User: Which surface of the target, a bacterial BrnT family toxin, does this nanobody cover?

Target: MVYTKNKSFSFEWDNLKSEKNLKKHGVSFELAMTVFDDPWAWITTDEKHSTVTEVREWIVGLSDNGVLVVVFTKRLHGKVYRIISARAASRRERRIYEDFKKLSF

Starting nanobody: QVQLVESGGGLVQPGGSLRLSCAASGFSFSFSSNYIVGWFRQAPGQGLEAVAAISTIGGGTYYADSVKGRFTISRDNSKNTLYLQMNSLRAEDTAVYYCAALKVIGRDSFRRLYYWGQGTLVTVSS

Model: It covers the target's stretch from Phe36 to Lys48, including Trp40 and Trp42, and a helix bearing Arg92, Ile96 and Phe100. Every structure and outcome here comes from computer prediction, not measurement. Numbering is sequential along each chain and follows no antibody scheme. All substitutions are in the binder, and each candidate is compared with the reference, the best design so far.

User: Is binding lost with isoleucine 36 to valine and tyrosine 62 to methionine?

Model: Yes, predicted binding declines. In CDR1, the smaller Val36 keeps the target's Trp40 and Phe100 but no longer reaches its Ala41 and Trp42. In CDR2, Met62 lies against the target's Trp40, as tyrosine does. This candidate alone cannot separate their effects.

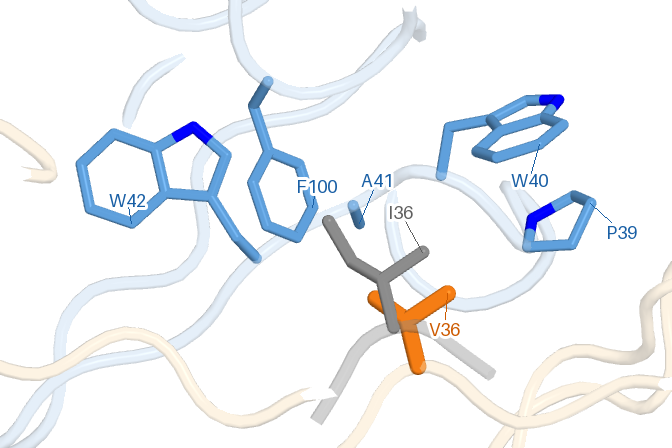
Isoleucine 36 to valine near the target's Trp40, Trp42 and Phe100, with the old side chain gray, the new one orange and target residues blue. The close-ups each come from a single predicted structure, whose polar contacts are dashed; the text counts only contacts that most of the models share.

User: Suppose we introduce valine 104 to aspartate. What happens to binding?

Model: Predicted binding decreases. Val104 in CDR3 rests on the target's Trp42 and Phe100 and makes a backbone hydrogen bond to its Thr44. Aspartate keeps only the Phe100 contact, and the binder's Gly106 also loses its bond to Thr44. A charge probably suits this aromatic patch poorly.

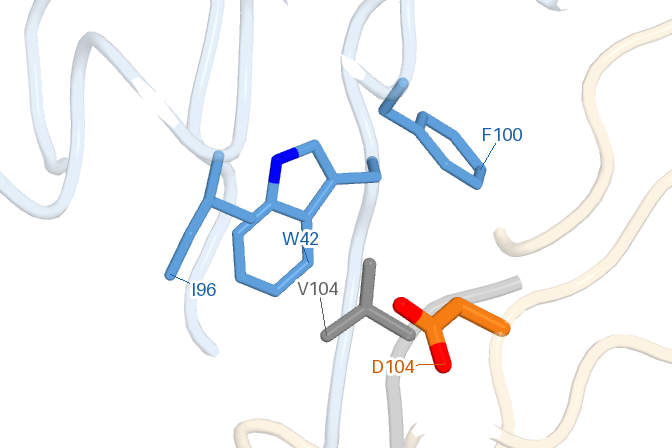
Valine 104 to aspartate, with the target's Trp42, Ile96 and Phe100.

User: Say whether glycine 58 to isoleucine with arginine 107 to tyrosine raises binding.

Model: It doesn't; it lowers predicted binding sharply. In the reference, Gly58 in CDR2 bonds backbone to backbone with the target's Phe36, and Arg107 in CDR3 forms a salt bridge with the target's Asp46. The candidate cannot be placed reliably, so its contacts are unknown.

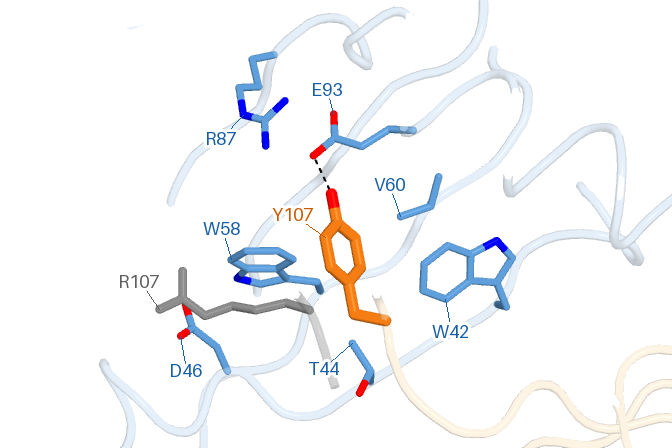
Arginine 107 to tyrosine, with the target's Thr44, Asp46 and Trp58.

User: If we introduce threonine 61 to tryptophan, should we expect the binder to improve?

Model: No, expect a large decline. Thr61 in CDR2 only grazes the target's Pro39, and the tryptophan variant has no dependable binding position. So slight a contact does not explain the loss, though the large ring may disturb the loop.

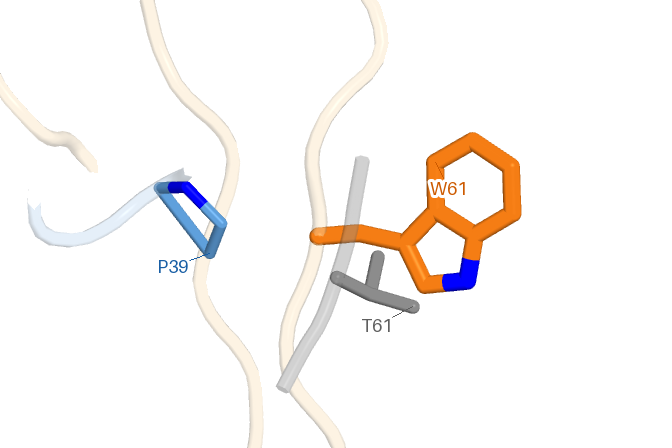
Threonine 61 to tryptophan, with the target's Pro39.

User: Is the variant with only tyrosine 62 to methionine predicted to be the better binder?

Model: No, it is predicted worse. Met62 keeps the target's Trp40 and adds its Phe105, but the binder's framework residues Leu48 and Trp116 lose their hold on that phenylalanine. An aromatic ring may support this region better than a flexible chain.

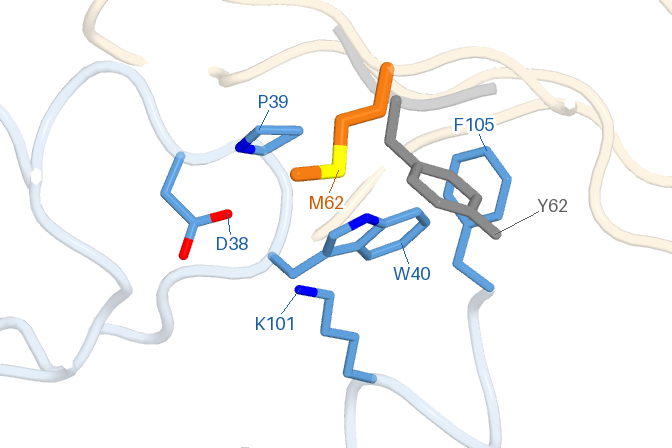
Tyrosine 62 to methionine, with the target's Trp40, Lys101 and Phe105.

User: Is binding better after asparagine 34 to phenylalanine, or not?

Model: No, it is predicted to be far worse. Asn34 in CDR1 sits against the target's Ile43. Phenylalanine might seem a natural partner for isoleucine, yet no trustworthy complex emerges, perhaps because the ring lacks room.

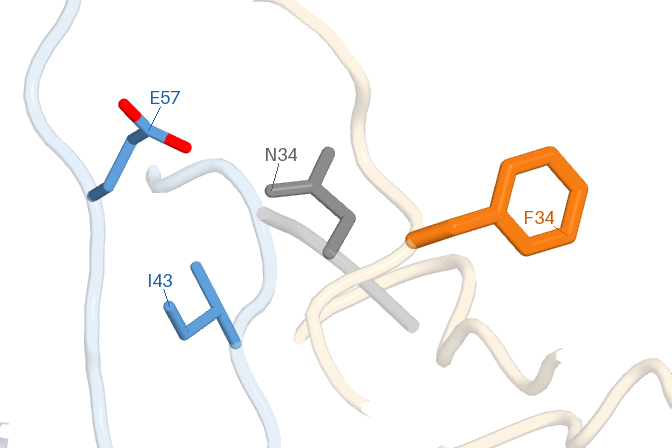
Asparagine 34 to phenylalanine, with the target's Ile43 and Glu57.

User: Is binding lost with serine 33 to threonine and glycine 58 to isoleucine?

Model: Yes, predicted binding falls steeply. The reference's Ser33 and Gly58 hydrogen-bond to the target's Lys74 and Phe36, respectively, while the candidate's placement is uncertain. Both candidates with Ile58 fare badly, suggesting that this spot favors glycine's small size or flexibility, though neither isolates it.

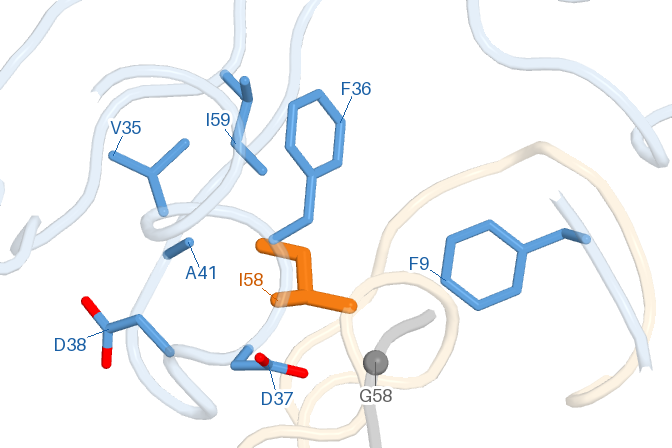
Glycine 58 to isoleucine, overlaid on the reference pose, with the target's Phe9, Phe36 and Asp37.

User: What happens to binding with isoleucine 36 to threonine, threonine 56 to isoleucine and tyrosine 114 to aspartate?

Model: Predicted binding stays about level, so the starting design remains the reference. Thr36 trades packing against the target's Ala41 and Trp42 for a hydrogen bond to that alanine's backbone. Binder position 56 has no stable contact either way, and Asp114 loses tyrosine's faint touch on the target's Phe100 and Ser104. A flat result can conceal opposing effects.

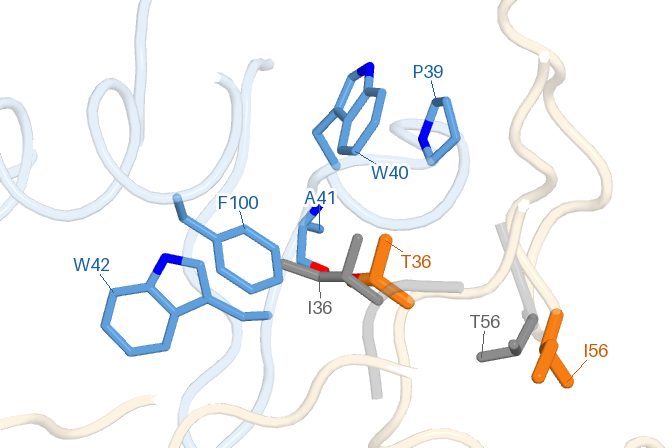
Isoleucine 36 to threonine and threonine 56 to isoleucine, with the target's Trp40, Ala41 and Phe100.

User: Say whether isoleucine 36 to leucine raises binding.

Model: It doesn't; it lowers predicted binding. Like valine, leucine keeps the target's Trp40 and Phe100 but loses its Ala41 and Trp42. Leucine and isoleucine are the same size, so the difference probably lies in where they branch.

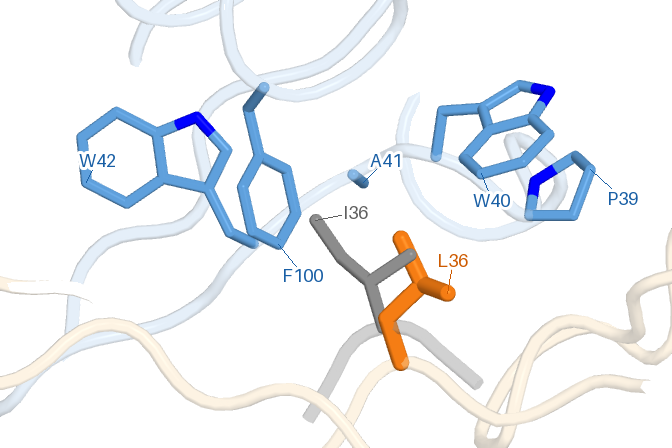
Isoleucine 36 to leucine, with the target's Trp40, Ala41, Trp42 and Phe100.

User: If we introduce isoleucine 36 to threonine alone, should we expect the binder to improve?

Model: Yes, improvement is expected, and this becomes the reference. Threonine keeps the target's Trp40 and Phe100 and hydrogen-bonds to the backbone of its Ala41. Valine has nearly the same shape without the hydroxyl, so that bond is the likely benefit. The earlier substitutions at binder positions 56 and 114 apparently cancel this gain between them.

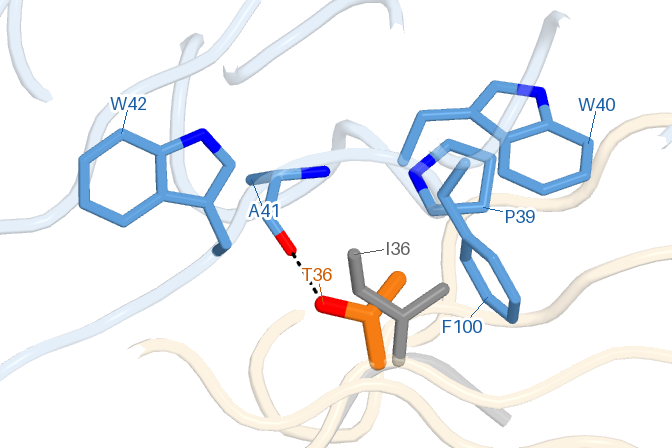
Isoleucine 36 to threonine, with the target's Trp40, Ala41 and Phe100.

User: Is the variant with valine 37 to isoleucine, serine 55 to glutamine and glycine 106 to histidine predicted to be the better binder?

Model: No, it is predicted far worse, and the binder shifts. Gln55 gives up serine's bond to the target's Phe36 backbone and bonds to its Ala41, which the binder's Thr36 releases. His106 loses glycine's bond to the target's Thr44, and Ile37 makes no lasting contact. The added bulk may push the loops out of register.

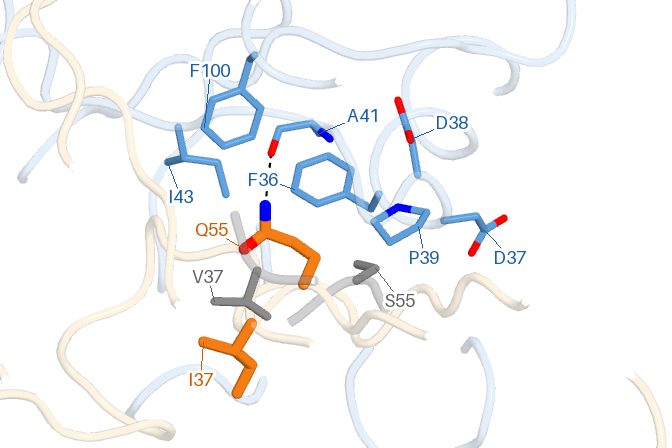
Serine 55 to glutamine and valine 37 to isoleucine, with the target's Phe36, Ala41 and Phe100.

User: Is binding better after valine 37 to proline and glycine 60 to tyrosine, or not?

Model: No, it is modelled as much worse, with no reliable placement. Val37 only brushes the target's Phe100, and Gly60 its Asp37 and Pro39, so the contacts explain little. Either substitution could distort the binder's own backbone.

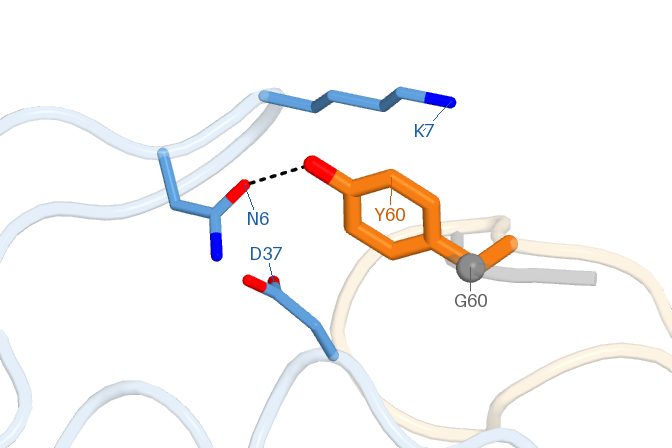
Glycine 60 to tyrosine, with the target's Asn6, Lys7 and Asp37.

User: Is binding lost with threonine 56 to leucine, leucine 102 to phenylalanine and arginine 107 to proline?

Model: No, predicted binding is gained, and all three enter the reference. In CDR3, Phe102 keeps the target's Phe100 and also reaches its Leu103. Pro107 gives up the salt bridge to the target's Asp46 and a hydrogen bond to its His49, but nestles against its Thr44, Asp46 and Trp58. Leu56, like threonine, has no stable contact. Broader aromatic packing or a stiffer loop could help, but no substitution can be credited alone.

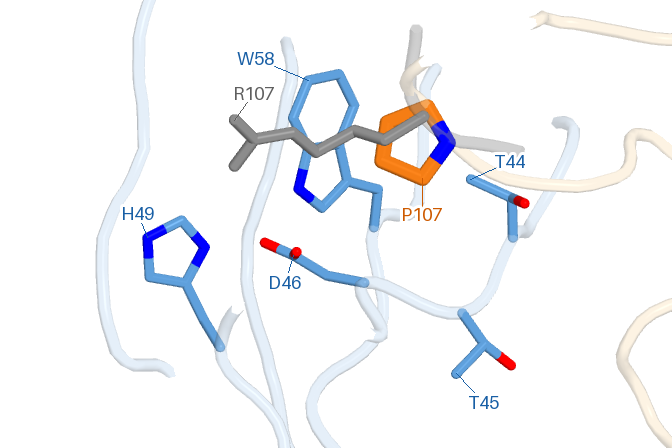
Arginine 107 to proline, with the target's Thr44, Asp46, His49 and Trp58.

User: Suppose we introduce glycine 58 to phenylalanine, threonine 61 to tryptophan and glycine 106 to histidine. What happens?

Model: Predicted binding decreases greatly. Phe58 finds the target's Phe9, Phe36, Ile43 and Tyr81, while Trp61 only skims the surface. However, both glycines' backbone bonds disappear, the binder moves, and its Thr36 loses the target's Trp40, Ala41 and Phe100. The new packing seems a poor exchange for these anchors.

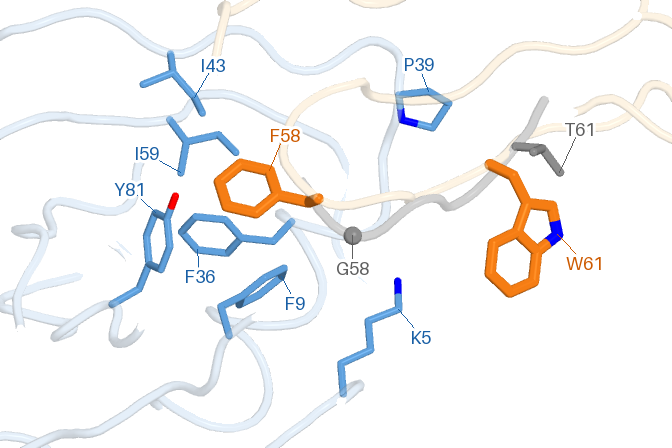
Glycine 58 to phenylalanine and threonine 61 to tryptophan, with the target's Phe9, Phe36, Pro39 and Tyr81.

User: Say whether combining glycine 106 to asparagine, serine 109 to tyrosine and tyrosine 114 to leucine raises binding.

Model: It doesn't; computed binding drops. Asn106 and Tyr109 lose backbone hydrogen bonds to the target's Thr44 and Arg92, respectively. Leu114 keeps the target's Phe100 and swaps its Leu103 for Phe105. Losing those bonds plausibly loosens CDR3.

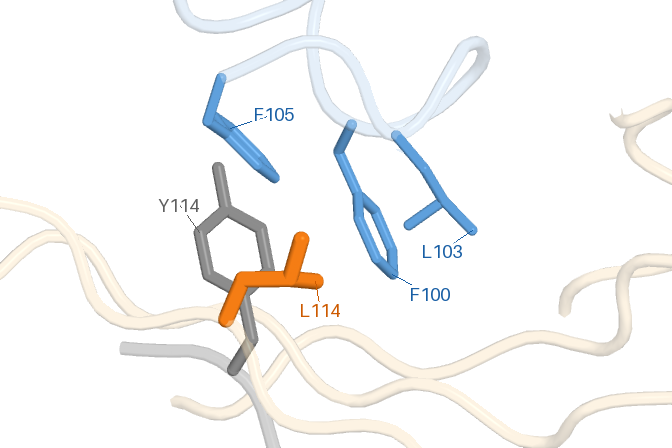
Tyrosine 114 to leucine, with the target's Phe100, Leu103 and Phe105.

User: If we introduce phenylalanine 110 to methionine and arginine 112 to glutamate, should we expect the binder to improve?

Model: Yes, improvement is expected, and both CDR3 substitutions join the reference. Met110 retains the target's Trp42, Arg92, Glu93 and Ile96, though not its Trp58. Glu112 replaces a salt bridge to the target's Asp99 with one to its Arg95, while staying close to the like charge of Asp99. The new pairing or methionine's flexibility may outweigh that repulsion, but their shares are unknown.

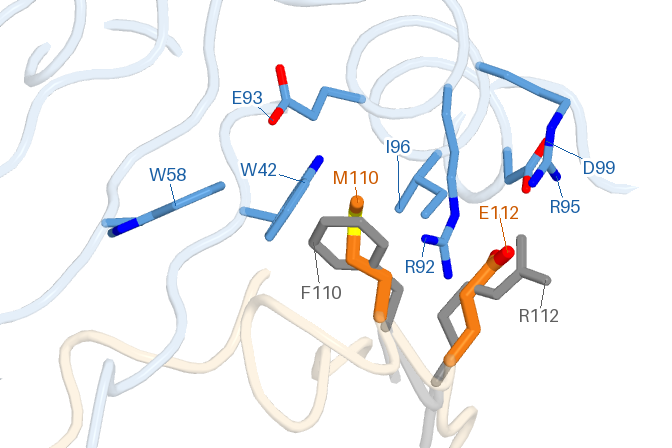
Phenylalanine 110 to methionine and arginine 112 to glutamate, with the target's Trp42, Arg95, Ile96 and Asp99.

User: Is the variant with threonine 36 to tryptophan, glycine 60 to histidine and alanine 100 to methionine predicted to be the better binder?

Model: No, it is predicted far worse, with no convincing docked arrangement. The binder's Thr36 and Ala100 both lie against the target's Phe100, while Gly60 makes only glancing contact. All three grow, and threonine's hydroxyl is removed, so crowding and a lost hydrogen bond are plausible causes.

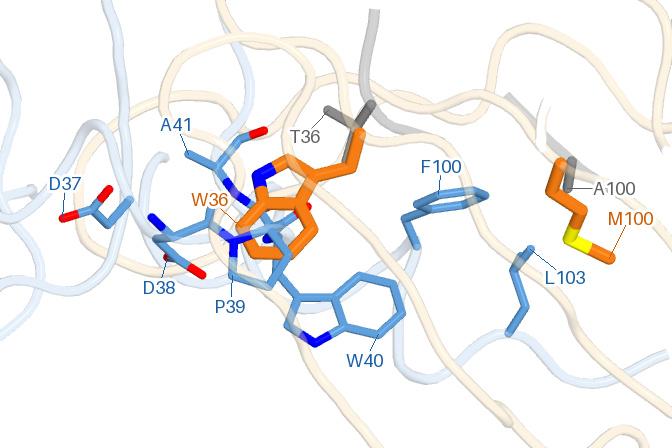
Threonine 36 to tryptophan and alanine 100 to methionine, overlaid on the reference pose, with the target's Trp40, Ala41 and Phe100.

User: Is binding better after serine 33 to tyrosine, or not?

Model: No, it is predicted to be much worse. Ser33 in CDR1 hydrogen-bonds to the target's Glu57 and Lys74, whereas the candidate's position is unresolved. Tyrosine also has a hydroxyl, but probably holds it too far out for this polar site.

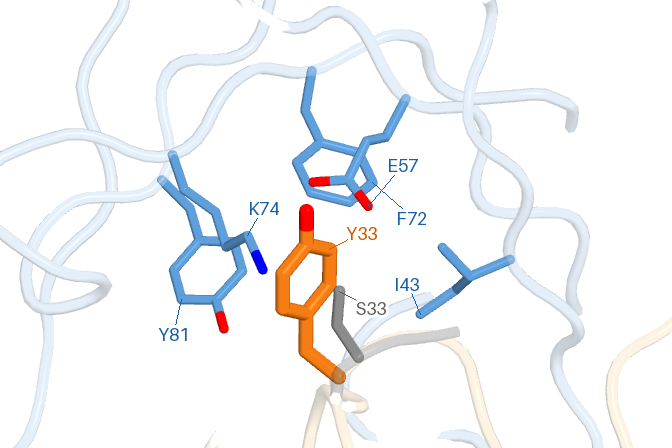
Serine 33 to tyrosine, overlaid on the reference pose, with the target's Glu57 and Lys74.

User: Is binding lost with isoleucine 54 to phenylalanine, serine 55 to isoleucine and phenylalanine 102 to methionine?

Model: Yes, predicted binding declines severely. In the reference, Ile54 hardly meets the target, Ser55 bonds to the target's Phe36 backbone, and Phe102 rests on the target's Trp42 and Phe100. Losing the hydroxyl or the ring could matter, but the candidate's structure is too uncertain to tell.

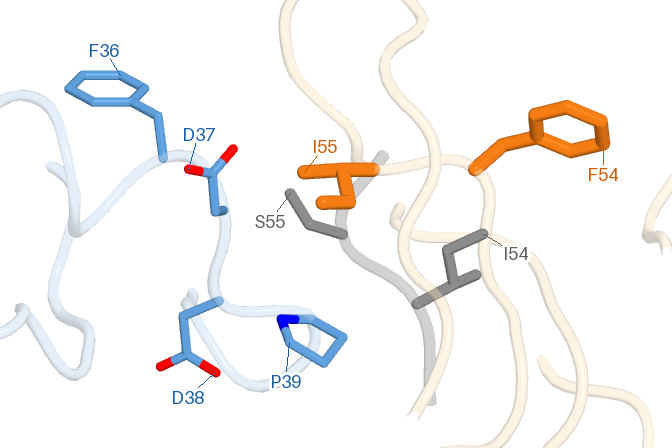
Serine 55 to isoleucine and isoleucine 54 to phenylalanine, with the target's Phe36, Asp37 and Pro39.

User: Which design is best overall?

Model: It carries isoleucine 36 to threonine, threonine 56 to leucine, leucine 102 to phenylalanine, arginine 107 to proline, phenylalanine 110 to methionine and arginine 112 to glutamate. It is predicted to bind far better than the starting design, with a confidently modelled interface.

Its sequence: QVQLVESGGGLVQPGGSLRLSCAASGFSFSFSSNYTVGWFRQAPGQGLEAVAAISLIGGGTYYADSVKGRFTISRDNSKNTLYLQMNSLRAEDTAVYYCAAFKVIGPDSMRELYYWGQGTLVTVSS

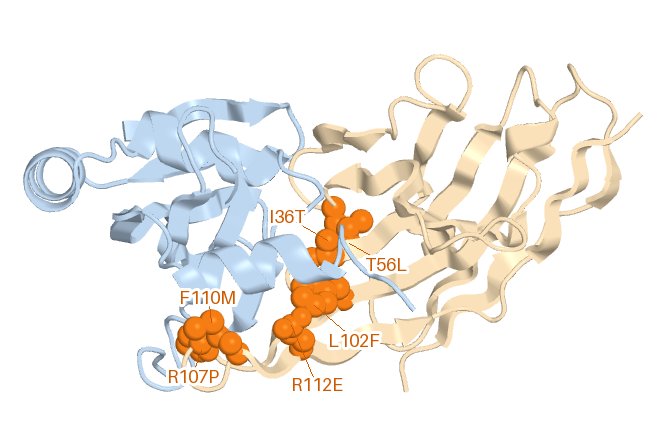
The whole final complex, with the target pale blue, the binder pale orange and side chains that differ from the start as orange spheres.

User: What does this target want from a binder?

Model: The predictions favor covering its aromatic residues while hydrogen-bonding to its backbone. The binder's Phe40 and Tyr62 supply rings for the target's Trp40, and its nonpolar Phe102, Val104 and Met110 together cover the target's Trp42, Ile96 and Phe100. At binder position 36, threonine combines compact packing with a hydrogen bond, and is the only gain traced to one substitution. Leu56, Phe102, Pro107, Met110 and Glu112 are favored as members of their groups.

The predictions also favor small polar residues at binder positions 33 and 34 and, on evidence from combined substitutions, serine at 55 and glycine at 58 and 106. They disfavor large rings at 33, 34 and 61, leucine at 36, methionine at 62 and a negative charge at 104, along with added bulk that gains contacts at the cost of backbone hydrogen bonds.